Client: The target is 16S rRNA (guanine(966)-N(2))-methyltransferase RsmD from Acidobacteriota.

Target sequence: MRVIAGILKGRRLKAPTWEGLRPTSDKLRETLFNILAPRMAGARVLDGYAGTGAVGIEALSRGAAAVTFVDSDRRAEALIAENLAHCGVTSGYAIIRSHVERALVDLRATPRSETFDLVFLDPPYESTRGDAGGKHHLDDIVAAAADVLAPNGIVVLEHARRWNSPESAGRARRTRLVPSGDSALSFYKLEREN

Starting minibinder: MTLKEIAARVLDIMLDNGIDEITLSGEELPGDIRMTQRLKEREEGRPGIRLVLADSAGISVRLGVPLAPPSNMEATKDELRRAAALFERLRR

In silico complex, binder last:
């Protein structure tokens, strides 16, 4: 797995040594960042369920000013730190070892200077299966992510292609759905209010 | 002294004394908290600071930010304060 473009282009990212971490494919990452290109310069980004950190590190490579990585797994925390160090990244990041839901609540409580231009969410596909329990949980997570957005910010949810993402969640409305293989990306913006 | 006040003050101590890395634990910090601050040179030659806060329960926050010029050092301290405050919220 490699950084695709930007100042870190071609840097290798270490893969997990444990089962259960599904990295975002190079193709999906390329599609994502081709869409996001106009937003990257100077952006504040949250990489939720960050795993290897590939999405957040790609954002840094493409000009993001700051990336907050969130993952509850100790091994993912260590892997993200290792990948940042391997890429020579010494600043412009925070790594929070926490469940994403909890981190969003705690981040919302901070001053408005902590808002994000992009929140990327790639929860485990067990959470995006077509059962009713998974559906309610993801609605809540997207709604919580919307609460930490800057006014023109965007939430991106990666999910299984067969799963129907909600058209709205809290203050967020889906503005774009992009299928890619067995996955899809759903894009959410704050609803326009008077 | 609160954890966020300690985090900000440690930066002053490091800069005033030419210390590149400091670790506090045990007698210097409440309970099971360990704090490491470390000055790092960026690839472009501009220095940065890393903060790692962790406890025995596995809660941690790692922060890497640019070291602001002396005329704006409060900006860097504010980032350290925010990370410390977030860490304390996560521990509750």
């Amino acid at each position: 797995m490699r950084v695709i473009a930007g100042i870190l282009k071609g840097r290798r990212l270490k893969a997990p040594t444990w089962e259960g971490l599904r990295p975002t494919s190079d193709k999906l990452r390329e599609t994502l960042f081709n869409i996001l290109a106009p937003r990257m310069a100077g952006a504040r980004v949250l990489d939720g369920y960050a795993g290897t950190g590939a999405v957040g590190i790609e954002a840094l490579s493409r000009g993001a000013a700051a990336v907050t990585f969130v993952d509850s797994d100790r091994r993912a925390e260590a892997l993200i730190a290792e990948n940042l160090a391997h890429c020579g990244v010494t600043s412009g990041y925070a790594i929070i070892r926490s469940h994403v839901e909890r981190a969003l609540v705690d981040l919302r409580a901070t001053p408005r200077s902590e808002t994000f231009d992009l929140v990327f969410l790639d929860p485990p596909y067990e959470s995006t299966r077509g059962d009713a329990g998974g559906k309610h949980h993801l609605d809540d997570i997207v709604a919580a992510a919307a609460d930490v957005l800057a006014p023109n910010g965007i939430v991106v949810l990666e999910h299984a292609r067969r799963w129907n993402s909600p058209e709205s969640a809290g203050r967020a409305r889906r503005t774009r759905l992009v299928p890619s293989g067995d996955s899809a990306l759903s894009f959410y913006k704050l609803e326009r209010e008077n | 002294m609160t954890l966020k006040e300690i985090a900000a003050r440690v930066l002053d101590i490091m800069l005033d004394n030419g210390i590149d890395e400091i670790t506090l634990s045990g007698e210097e910090l409440p309970g099971d908290i360990r704090m490491t601050q470390r000055l790092k040179e960026r690839e472009e030659g501009r220095p940065g600071i890393r903060l790692v806060l962790a406890d025995s329960a596995g809660i941690s926050v790692r922060l890497g930010v640019p070291l602001a010029p002396p005329s704006n050092m409060e900006a860097t301290k504010d980032e350290l304060r925010r990370a410390a405050a977030l860490f304390e919220r996560l521990r509750r």

Consultant: Every structure and binding effect here is a computed prediction, presumably a reasonable guess, but not a measurement.

Client: Does R50K, in the binder's third strand, increase binding, decrease it or leave it unchanged?

Consultant: Predicted binding decreases. R50 only grazes the target's Y93, yet with lysine the binder has no reliable docked position. So faint a contact doesn't explain the loss.

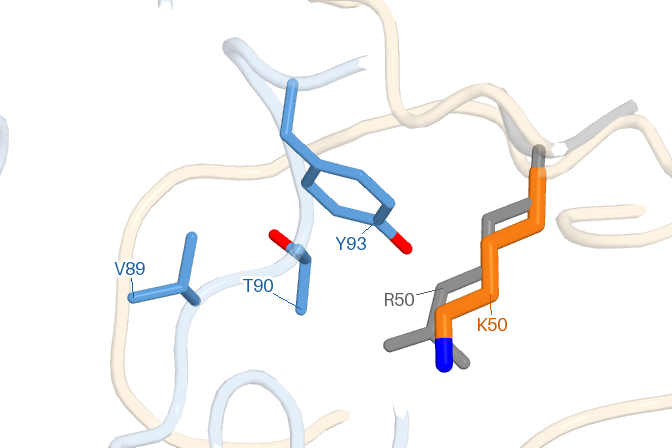
R50K near target V89, T90 and Y93, with the old side chain gray, the new one orange and target residues blue. Only one of the repeated predictions is pictured each time, with dashes for its possible hydrogen bonds; some don't hold up in repeat predictions, and the text doesn't count them.

Client: Does R42D, in the second strand, retain, exceed or fall short of the starting design's binding?

Consultant: It is predicted to retain it. Arginine brushes target T90, while aspartate brushes G88 as well. The binder's E43 gains a salt bridge to target R11, without clear benefit, so the start remains the baseline.

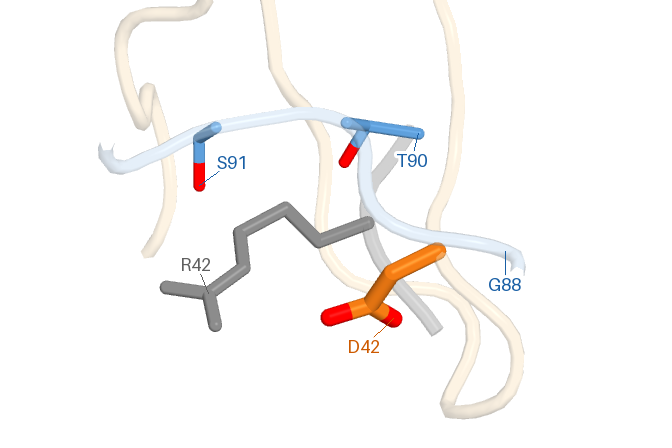
R42D beside target G88, T90 and S91.

Client: Does G48A, in the third strand, leave binding intact?

Consultant: Yes, and predicted binding improves greatly. Glycine has no stable target contact, whereas alanine rests against target T90. Its methyl group probably fills a small gap and may also steady the strand. G48A joins the baseline.

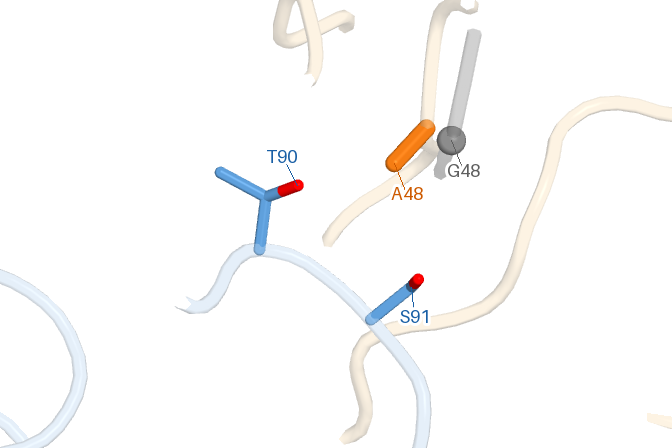
G48A beside target T90 and S91.

Client: What is your verdict on E41I, in the second strand?

Consultant: Unfavourable; modelled binding drops sharply, despite a new salt bridge from binder R82 to target E114. Neither glutamate nor isoleucine steadily touches the target, so the contacts leave this unexplained.

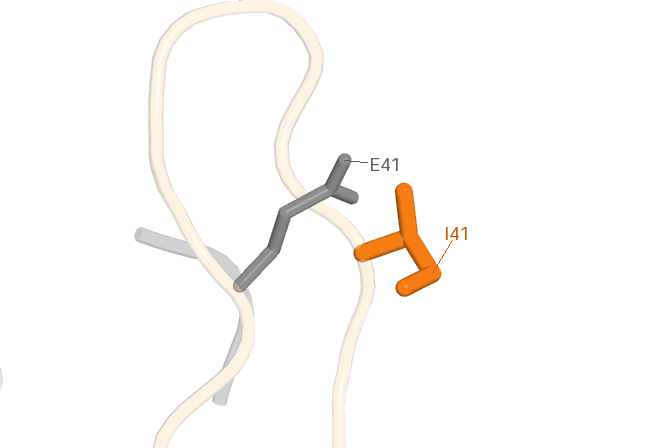
E41I, with no target residue close enough to draw.

Client: How would you classify the effect of R42H?

Consultant: As a large predicted decrease. In this baseline R42 lies against target T90, and so does histidine. Binder R82 gains a salt bridge to target E114 but also nears the target's positive R44. Repulsion might contribute, though the cause is unclear.

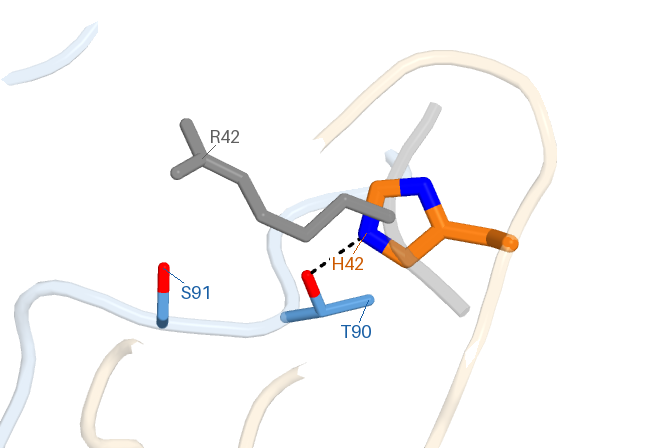
R42H beside target T90 and S91.

Client: How does V61D, in the fourth strand, compare with the baseline?

Consultant: Its expected binding falls far short. Valine lightly touches target I95, and the mutant has no convincing bound arrangement. This strand pairs with the target's through backbone hydrogen bonds, which a charged, poor strand former may disrupt.

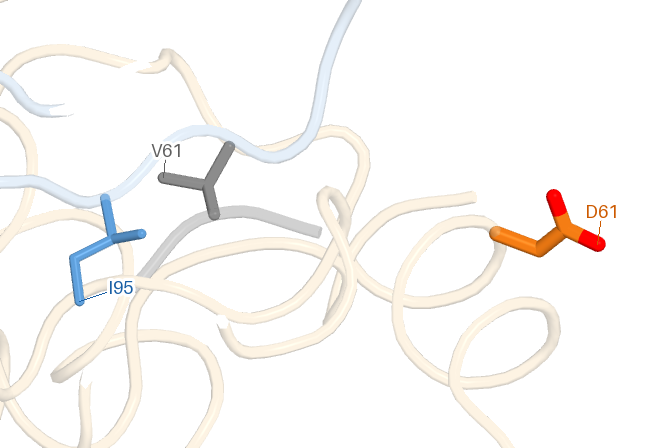
V61D laid onto the earlier design's pose, near target I95.

Client: Does binding survive L63I, on the same strand?

Consultant: Yes, essentially untouched in the prediction. Both side chains sit against target A94, suggesting that either hydrophobic shape serves. Among other shifts, binder R62 loses its salt bridge to target E77 and gains contact with Y93. The baseline keeps leucine.

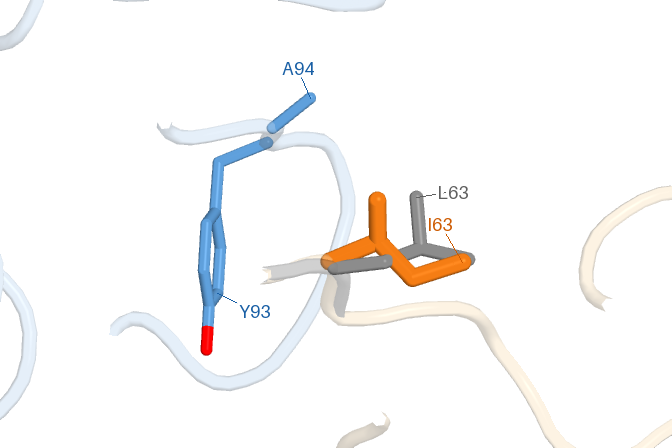
L63I beside target Y93 and A94.

Client: What verdict would you give V61R?

Consultant: Unfavourable; predicted binding goes down steeply. Valine's light contact with target I95 gives way to an uncertain placement of the whole binder. With both charges faring badly, the position probably needs a nonpolar residue.

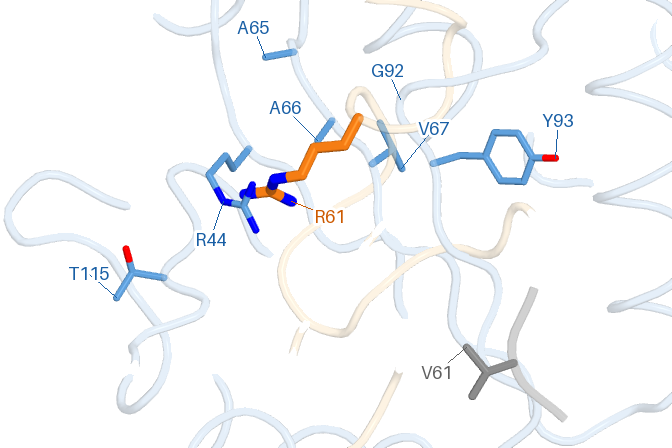
V61R laid onto the earlier design's pose, with target residues including R44, G92 and Y93.

Client: Is binding increased, decreased or unchanged by E41R?

Consultant: Increased, according to the prediction. Like glutamate, arginine makes no lasting target contact. Since isoleucine fares badly here, a polar, positive side chain may suit the binder's own surface, but that is conjecture. E41R is carried forward with G48A.

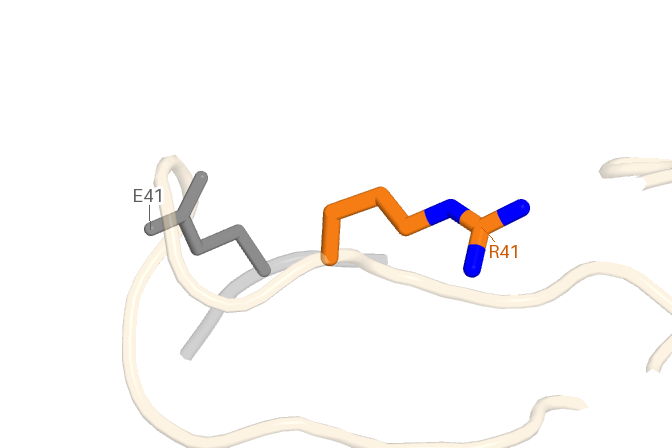
E41R, with no target residue near enough to show.

Client: Does the V61M mutant match, beat or trail that baseline?

Consultant: It matches it in computed binding. Valine skims target I95, while methionine settles against I96, which binder L86 stops touching. One hydrophobic contact seems to replace another, and valine stays.

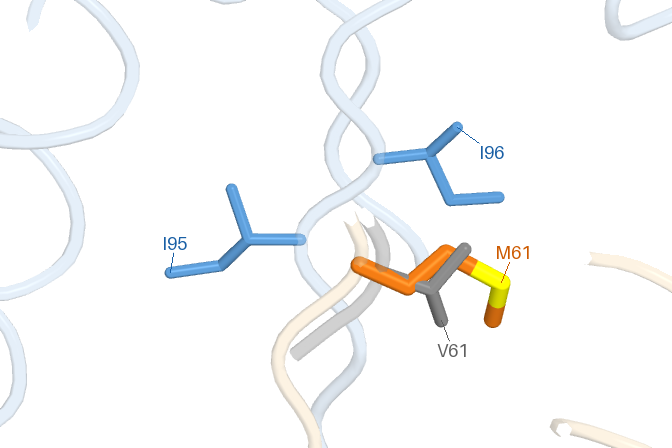
V61M beside target I95 and I96.

Client: Does L90H, in the binder's second helix, leave binding intact?

Consultant: No, it impairs predicted binding. Histidine keeps leucine's backbone hydrogen bond to target R102, adds packing against I96, A103 and D106, and hydrogen-bonds to D106. Partly burying a polar ring may cost more than those contacts return.

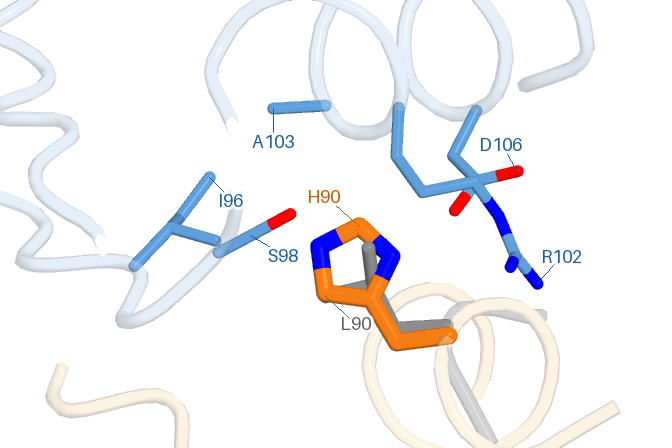
L90H among target I96, S98, R102, A103 and D106.

Client: How do you judge L63R?

Consultant: Strongly unfavourable; expected binding goes down. Leucine nestles against target A94, but the arginine mutant cannot be placed with confidence. Alanine's methyl group offers a charge no partner, which is a plausible reason.

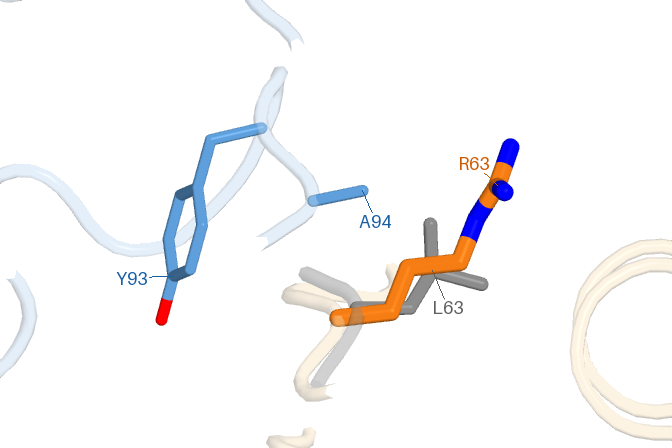
L63R beside target Y93 and A94.

Client: Which way, if any, does R62S in the fourth strand move binding?

Consultant: Down, as modelled. Serine preserves the backbone hydrogen bond with target I95 but loses arginine's packing there and its salt bridge to E77. Binder L63 also loses contact with target A94. The long, positive side chain apparently reinforces the strand pairing.

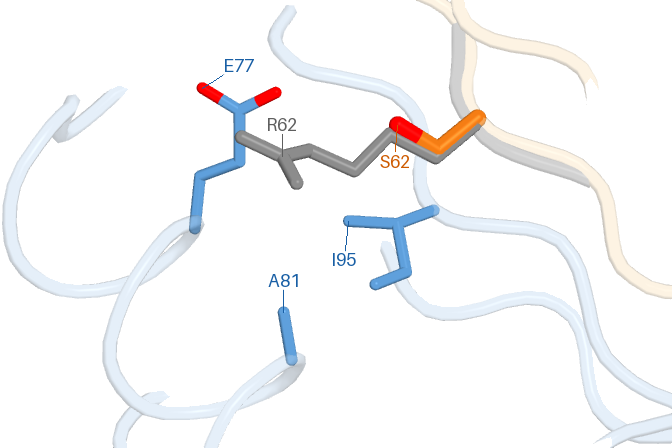
R62S near target E77, A81 and I95.

Client: Does V61A retain, exceed or fall short of baseline binding?

Consultant: It is predicted to fall far short, with no dependable docking. Valine's touch on target I95 is slight, so its bulk may matter more for supporting the binder's strand. That would fit methionine being tolerated while alanine and charged residues are not.

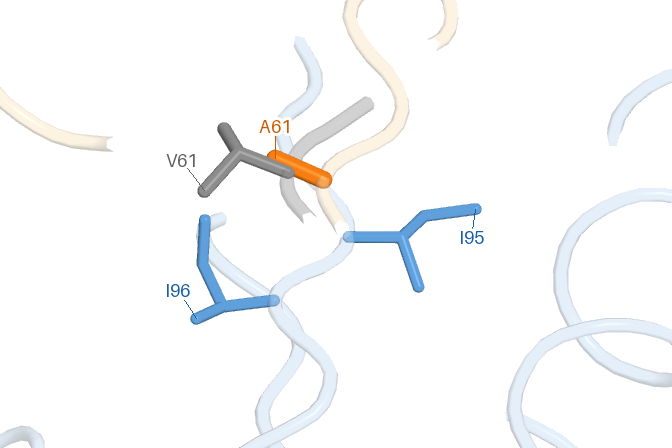
V61A beside target I95 and I96.

Client: Is binding preserved with L63K?

Consultant: No, computed binding is badly impaired. Leucine's contact with target A94 is replaced by no well-defined complex at all. Lysine thus echoes arginine, and the tolerance of isoleucine points to a need for hydrophobicity.

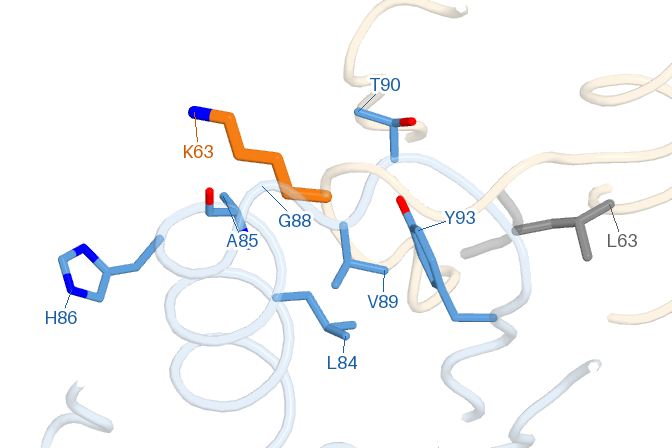
L63K laid onto the earlier design's pose, with target residues including L84, V89 and Y93.

Client: What is the verdict on R42D, now alongside G48A and E41R?

Consultant: Favourable; predicted binding goes up. Here R42 has no steady target contact, whereas aspartate presses against target T90, and binder E43 again bridges to target R11. The same mutation is neutral in the starting design, so its benefit seems to depend on A48, R41 or both. It enters the baseline.

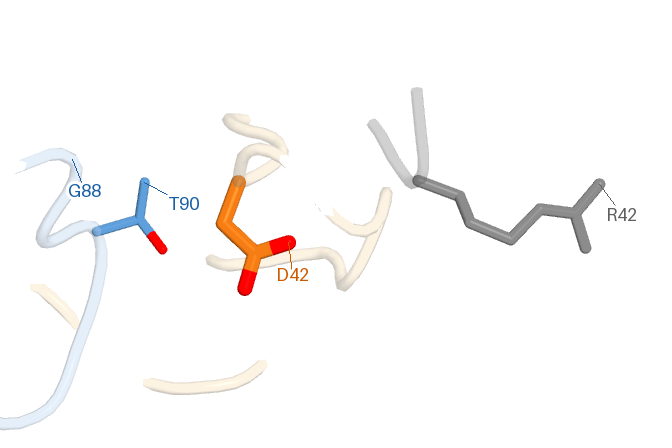
R42D near target G88 and T90, with the old binder laid onto the new pose.

Client: Would you class binding with R50E as increased, decreased or unchanged?

Consultant: Increased, in the prediction. Arginine's glancing contact with target Y93 becomes a hydrogen bond from glutamate. A carboxylate can accept a bond from the tyrosine hydroxyl, as arginine and lysine side chains cannot, which may explain the gain. R50E is kept.

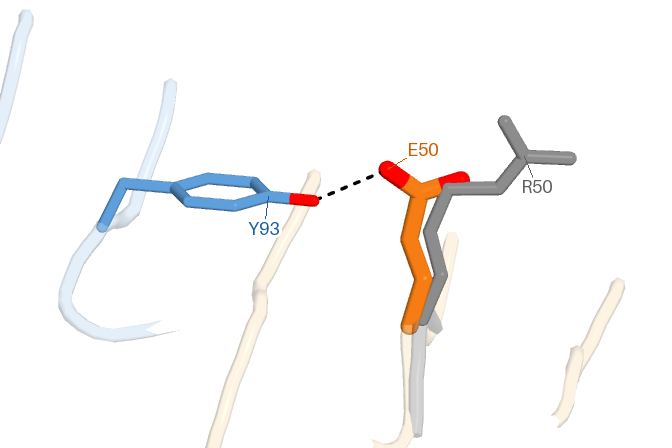
R50E beside target Y93.

Client: Which design is best overall?

Consultant: The one combining E41R, R42D, G48A and R50E. Its predicted binding is far better than the start's, and its interface is modelled with confidence.

Its sequence: MTLKEIAARVLDIMLDNGIDEITLSGEELPGDIRMTQRLKRDEEGRPAIELVLADSAGISVRLGVPLAPPSNMEATKDELRRAAALFERLRR

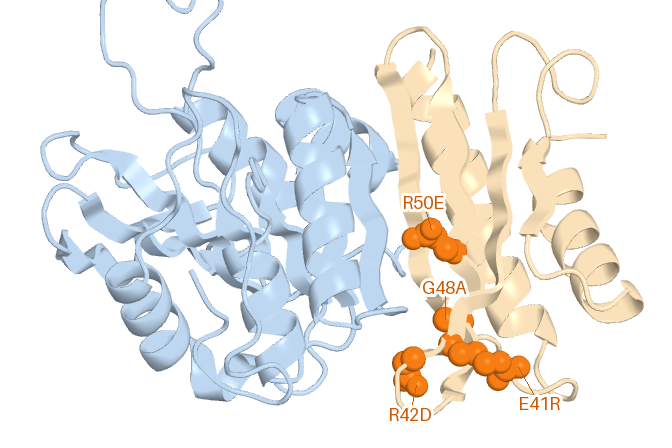
The final complex, with the target pale blue, the binder pale orange and side chains that differ from the start as orange spheres.

Client: What does this target want from a binder?

Consultant: The predictions favour a paired strand, with binder S60, R62 and G64 bonding backbone to backbone with target R97, I95, Y93 and G92. Along it they prefer valine or methionine at 61, arginine over serine at 62, and leucine or isoleucine at 63. The binder's second helix adds L86 against target I96, D106 and L107, with R89 and L90 also against D106.

Around that core, they favour alanine at binder position 48 and, in the improved background, aspartate at 42, both against target T90. Glutamate at 50 suits target Y93, and arginine at 41 helps without a steady contact. Binder E43 and R82 form salt bridges with target R11 and E114, respectively.

They argue against charge or too little bulk at binder position 61, positive charge at 63, isoleucine at 41, lysine at 50, and histidine at 42 or 90, even where a mutation adds contacts.